# Single replacements in a nanobody against a cyanobacterial nucleotidyl transferase domain protein

The starting design is a 121-residue nanobody (VHH) modelled against a polymerase nucleotidyl transferase domain-containing protein from Cyanobacteriota. It sits across segments from both ends of the target sequence, which may represent one domain of that protein.

Target sequence: MNYLGSSTLTAQIPIAHGLMISGESLKKICQHWQIVELSLFGSILREDFNVDSDIDVLVEFAAAARITFFDLDVIEQQLSQLFNRPVDVVTKPAIQQSHNPIRRQNILANSKVIYEQR

Starting design: EVQLVESGGGLVQPGGSLRLSCAASGFLSSSYAFIGWVRRAPGKGEELVAYYLLFLRYTDYADSVKGRFTISADISKNTAYLQMNSLRVEDTAVYYCAKIENIGDGFEVHWGQGTLVTVSS

Co-folded model of the target and the binder:
């Protein structure tokens, strides 16, 4: 058996700052909730990220998805379990409707996609 | 089709240096993109030695090689490098280049064929 065919990288992928998550689990969460794009933003993209930092995640749902605030709370719980630390979920429509245009542009321009459907 | 070609392995004495190269036949988009080095020695498990998350310009290393190994990349040449200094006998292994991409609705790992590094007096 070729050891490389069952390597650790097939089971978990690096994200940043030594964090490793299951790519398969991320896929399953995104498929279940109809998330078509999931991006990181905030301190995880910077050098000041530390053991106390939350992970900021920007999500875009499929147009047909009907996501409630309760659903968002469940999604945060599932992603927090995946990353093994608190995750704050922000939706693309919420940022696009933000009354703070500097924050809106900063988040949208500086986020980094880690999952997308093609 | 993505193909990875490693080079730069060989026989070196303890304390010596080697530079490994990994040429990819194409780099993909700005979404999740990982390139890194995994080593495997007989009787030992797989170890992720060093990696570069291109989308973040972030690098990290296994504790066993910190301060001795440096990963870098030349994006214009689609090539990653692993500079290995102060080599020790326990660094003896086959070194594999690996690339991870988000392709379609999932993540795919691509492996090179490996290059042997032998550290021996």

Residues are numbered sequentially along each chain, without an antibody numbering scheme. All structures and binding effects described here are computed predictions, not experimental measurements.

Two target strands, I13 to A16 and K112 to Q117, run through the site. Binder Y32 in CDR1 touches both, while Y51, L53, F55, L56 and Y58 of CDR2 spread over the same region. In CDR3, N102 hydrogen-bonds to the backbone of target E116, I100 rests on target L9 and I13, and F107 reaches a target helix at G23 and L26. Framework residues, including W111, meet the target near its N-terminus.

Each variant is compared with the reference, meaning the best design so far. At first this is the starting design.

## D105→G

If D105→G is made, the binder is predicted to bind the target better. In CDR3, the aspartate hydrogen-bonds to target Q31 and Y115 and lies against Q31. Glycine gives up these contacts and forms a backbone-to-backbone hydrogen bond with target E116. Elsewhere, binder S31 gains contact with target E116, and binder W111 with target Y3.

Having no side chain, glycine may let the loop approach the target strand in a shape that other residues adopt less easily. The variant becomes the reference.

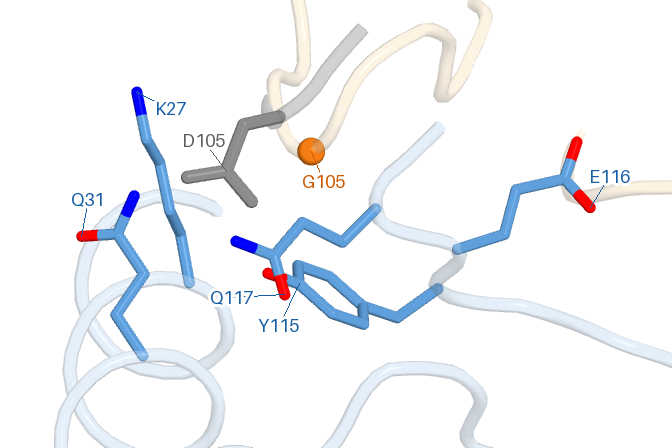
D105→G near target K27, Q31, Y115, E116 and Q117, with the old side chain in gray, the replacement in orange and target residues in blue. Throughout, dashed lines are the polar contacts of just the one model drawn; the text counts only contacts that most of the models share.

## Y51→E

The predicted effect of Y51→E on target binding is a large impairment. The CDR2 tyrosine lies against target P14, a common pairing of an aromatic face with a proline ring. With glutamate, the binder cannot be placed reliably, so its new contacts are unknown. A charged carboxylate is probably a poor cover for this nonpolar surface. Y51 stays.

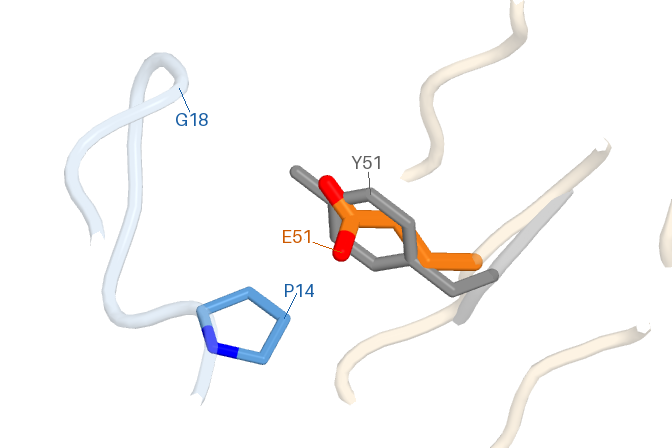
Y51→E, laid onto the reference pose, with target P14 and G18.

## Y32→F

Under the Y32→F variant, interaction with the target is expected to be strongly disfavoured. Binder Y32 contacts target I13, P14, I15 and I114. Its hydroxyl bonds to the backbone of target P14, and its own backbone pairs with that of target V113.

Phenylalanine lacks only the hydroxyl, yet the variant has no dependable binding orientation. This suggests that the bond to P14 helps fix the ring between the two strands. The reference keeps tyrosine.

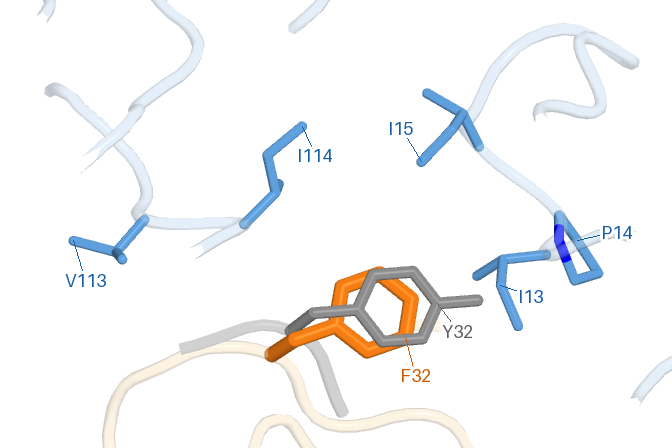
Y32→F among target I13, P14, I15, V113 and I114.

## G105→W

If G105→W is made, the binder is expected to bind less well. The backbone hydrogen bond from glycine to target E116 disappears, and tryptophan only grazes target K27 and Q31. The large ring appears to disturb the loop's approach while finding no pocket to fill in return. Glycine is retained.

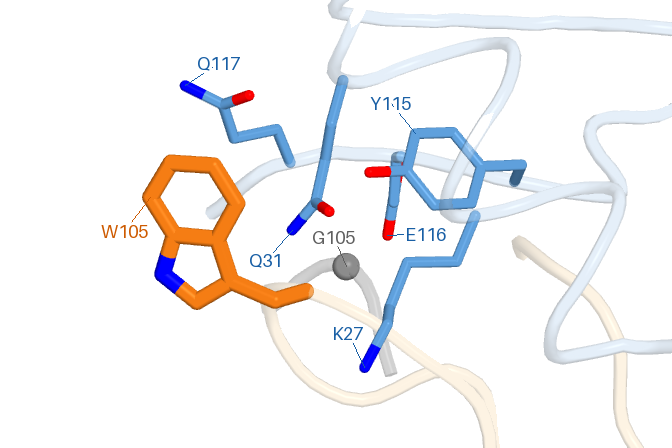
G105→W beside target K27, Q31, Y115, E116 and Q117.

## Y32→M

For Y32→M, the prediction is a severe impairment of binding. Where tyrosine bridges the two target strands, methionine yields no trustworthy model of the complex. It is hydrophobic but flexible, with neither a flat ring nor a hydroxyl for the backbone of target P14. Nonpolar character alone seems insufficient here, and the reference is unchanged.

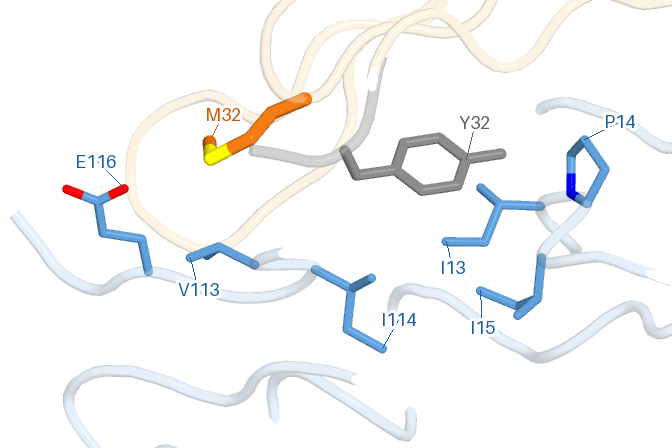
Y32→M with target I13, P14, I15, V113, I114 and E116.

## S31→D

Under S31→D, the modelled interaction is strongly disfavoured. The CDR1 serine touches target V113 and E116. Aspartate touches target K112 and V113 and hydrogen-bonds to the V113 backbone. Binder N102 also gains a bond to the backbone of target I114, while binder L56 loses contact with target K112.

These contacts do not explain so large a decline. One possibility is the cost of stripping water from a carboxylate close to the acidic target E116. Serine stays.

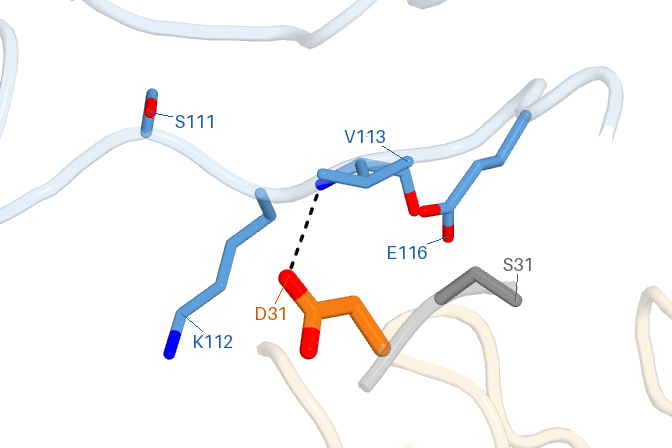
S31→D next to target S111, K112, V113 and E116.

## A98→F

If A98→F is made, predicted binding is far worse. The alanine, at the base of CDR3, makes only marginal contact with target L9. That might look like room for a larger side chain, but the phenylalanine variant cannot be positioned with confidence. The ring may crowd the interface or the binder's own loop. Alanine is kept.

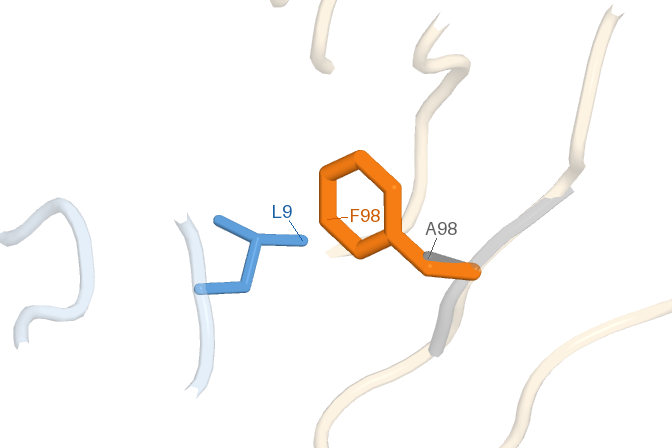
A98→F, superimposed on the reference pose, with target L9.

## L53→R

The computed effect of L53→R is a large loss of binding. In CDR2, leucine rests on target P14 and I15, both nonpolar. Arginine leaves the arrangement of the complex uncertain. It is longer and positively charged, and probably suits neither the space nor the chemistry of this patch. The replacement is not carried forward.

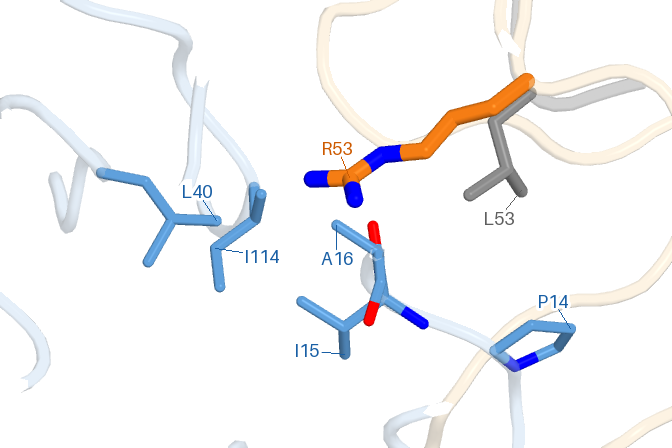
L53→R, laid onto the reference pose, with target P14, I15, A16, L40 and I114.

## F107→A

With F107→A, interaction with the target is predicted to be heavily disfavoured. In the reference, this CDR3 ring fits among target I13, G23, L26 and Y115, whereas alanine reaches only I13. Losses extend further: binder S31 no longer touches target E116, binder Y32 loses its packing against target P14, and binder N102 loses its bond to the target E116 backbone.

The phenylalanine thus appears both to bury hydrophobic surface and to steady the rest of the interface. It remains in place.

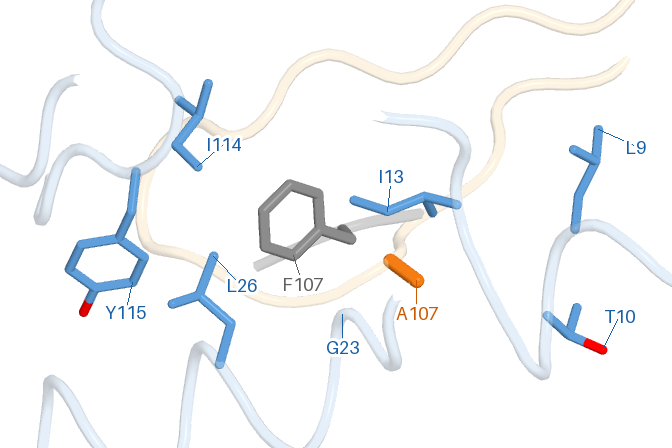
F107→A among target L9, T10, I13, G23, L26, I114 and Y115.

## L53→I

If L53→I is made, the binder is predicted to hold the target less well. Leucine sits snugly against target P14 and I15, which isoleucine merely brushes. Contacts from binder S31 to target E116 and from binder N102 to target Y115 also disappear. The two side chains are isomers, so shape is the likely cause, with isoleucine branching closer to the backbone. Leucine is retained.

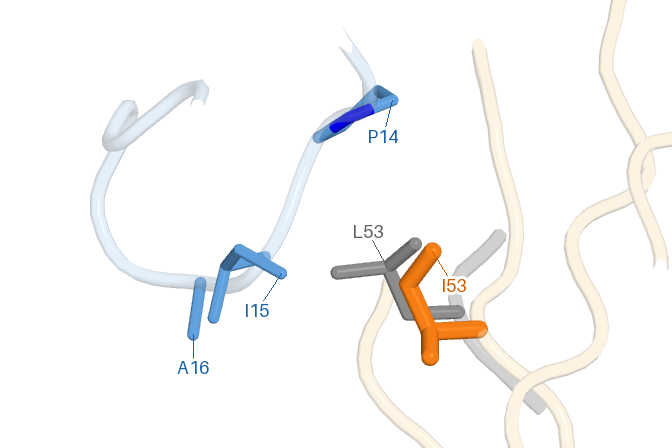
L53→I beside target P14, I15 and A16.

## Y32→L

For Y32→L, a major impairment of binding is expected. No reliable arrangement replaces the one in which tyrosine spans target I13 to I15 and I114. Leucine is shorter and nonplanar, and its side chain cannot hydrogen-bond to target P14. As with methionine, a hydrophobic substitute seems to do only part of the job. Y32 stays.

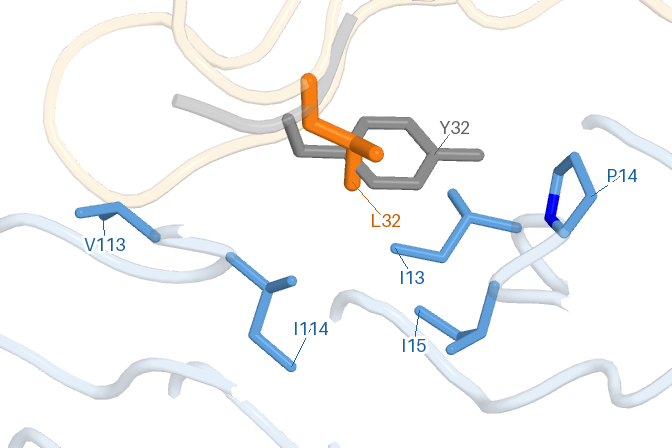
Y32→L with target I13, P14, I15, V113 and I114.

## S31→Y

Under the S31→Y variant, the computed interaction is disfavoured. Tyrosine touches the same target residues as serine, V113 and E116, but neighbouring binder Y32 loses its backbone pairing with target V113. The added bulk may push CDR1 away from the strand without reaching any new partner. The reference keeps serine.

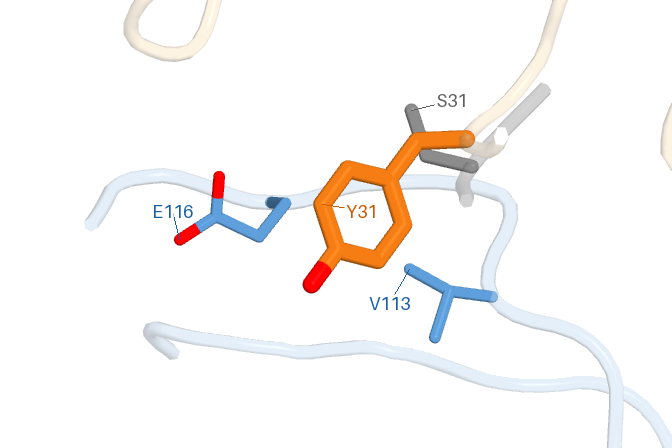
S31→Y next to target V113 and E116.

## L53→Y

If L53→Y is made, binding is expected to be much weaker. Leucine's fit against target P14 and I15 gives way to a complex that cannot be modelled with confidence. The tyrosine ring is plausibly too long and rigid for the space. Together with arginine and isoleucine, it points to a need for leucine's size and shape, and L53 is kept.

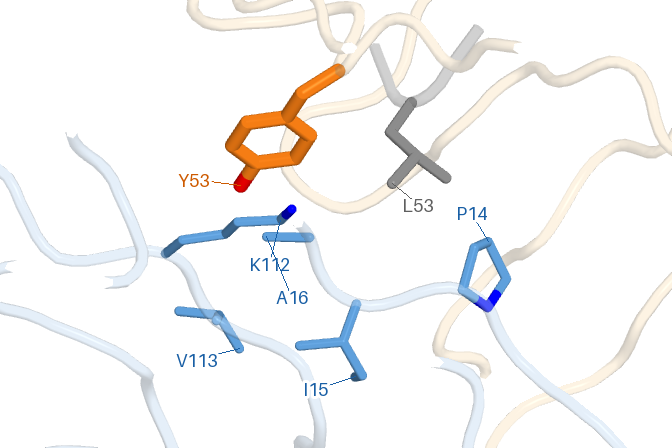
L53→Y with target P14, I15, A16, K112 and V113.

## G105→Q

The predicted result of G105→Q is impaired binding. Glycine's backbone bond to target E116 is exchanged for one from the glutamine backbone to target K27, and binder Y32 loses its backbone pairing with target V113. Aspartate, tryptophan and glutamine differ widely, yet all fall behind glycine, which suggests that backbone geometry matters most here. G105 remains.

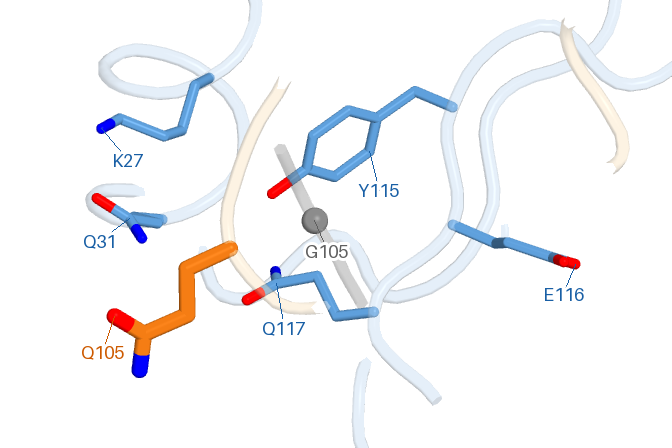
G105→Q near target K27, Q31, Y115, E116 and Q117.

## G104→F

Under G104→F, interaction with the target is predicted to be essentially unaffected. This CDR3 glycine lightly touches target E116, Q117 and R118. Phenylalanine settles against R118, while binder W111 loses contact with target Y3. The changes may offset each other, or contact with a probably mobile terminal residue may be worth little. The reference keeps G104.

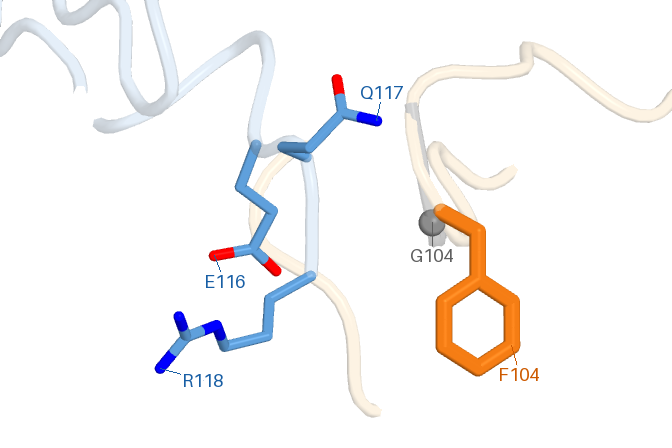
G104→F beside target E116, Q117 and R118.

## G106→E

If G106→E is made, the binder is expected to bind the target better. Glycine in this CDR3 position scarcely reaches target K27, whereas glutamate forms a salt bridge with that helix residue. Contacts from binder V109 to target L9 and from binder W111 to target Y3 are lost, but the charge pair apparently outweighs them. The variant, carrying D105→G + G106→E, becomes the reference.

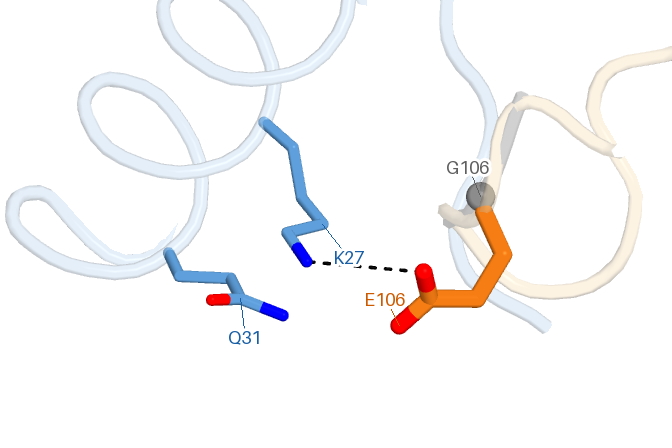
G106→E with target K27 and Q31.

## F55→N

For F55→N, the prediction is improved binding. The CDR2 phenylalanine lies against target K112 and I114, while asparagine hydrogen-bonds to the backbone of target V113. Binder L56 gains contact with target I114, perhaps taking over part of the ring's role.

There are possible costs, as binder S31 loses contact with target V113 and binder R57 comes close to the likewise positive target K112. The new hydrogen bond and the repacking seem to more than repay them. N55 joins G105 and E106 in the reference.

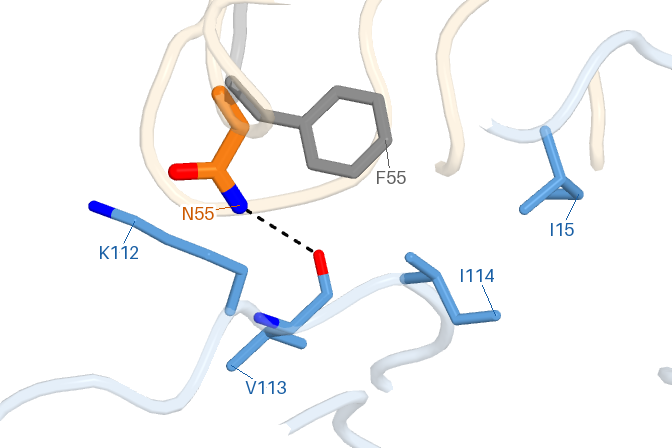
F55→N near target I15, K112, V113 and I114.

## Y32→V

Under Y32→V, the modelled interaction is strongly disfavoured. In the updated reference, tyrosine still contacts target I13, P14, I15 and I114 and bonds to the backbones of P14 and V113. The valine variant has no credible placement. Its short, branched side chain probably cannot span the two strands, and like the other substitutes it lacks the hydroxyl. Y32 is retained.

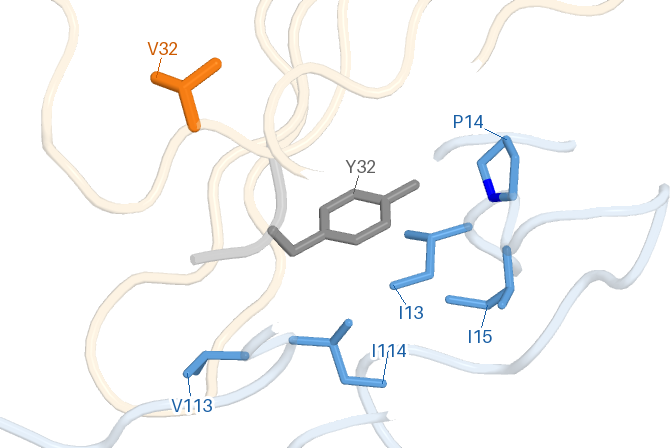
Y32→V, superimposed on the reference pose, with target I13, P14, I15, V113 and I114.

## D105→G + G106→E + F55→N

The best design overall combines these three replacements and is predicted to bind far better than the starting design. Its interface is modelled with confidence.

Final design: EVQLVESGGGLVQPGGSLRLSCAASGFLSSSYAFIGWVRRAPGKGEELVAYYLLNLRYTDYADSVKGRFTISADISKNTAYLQMNSLRVEDTAVYYCAKIENIGGEFEVHWGQGTLVTVSS

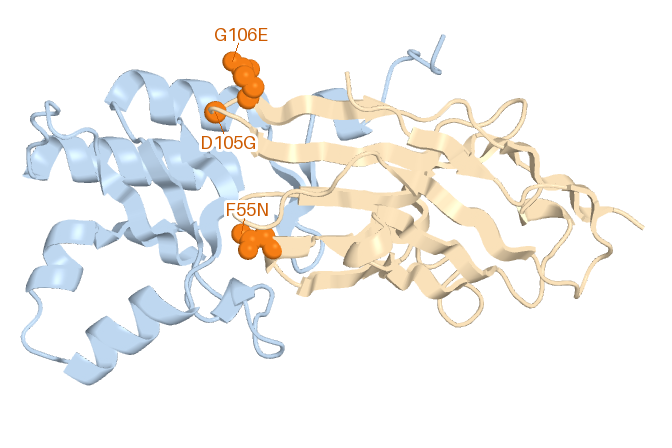
The whole final complex, with the target in pale blue, the binder in pale orange and the side chains that differ from the start as orange spheres.

## What this target wants from a binder

The predictions favour a closely fitted, largely nonpolar core around target I13, P14 and I15. Binder position 32 calls for tyrosine, whose hydroxyl reaches the target backbone. Position 51 does much better with tyrosine than with glutamate, position 53 prefers leucine even to its isomer, and position 107 benefits from a large hydrophobic ring directed toward target G23 and L26.

Around this core, the predictions favour well-placed polar contacts: asparagine at binder position 55 for the backbone of target V113, glycine at 105 for backbone pairing with target E116, and glutamate at 106 for target K27. Binder position 104 accepts glycine or phenylalanine about equally.

The computed results argue against replacing binder Y32, trimming F107 to alanine, or adding bulk at 31, 53, 98 or 105. They also discourage acidic residues at 31 and 51 and arginine at 53. On this surface, a good fit to the two strands and their backbones appears to count for more than a larger side chain.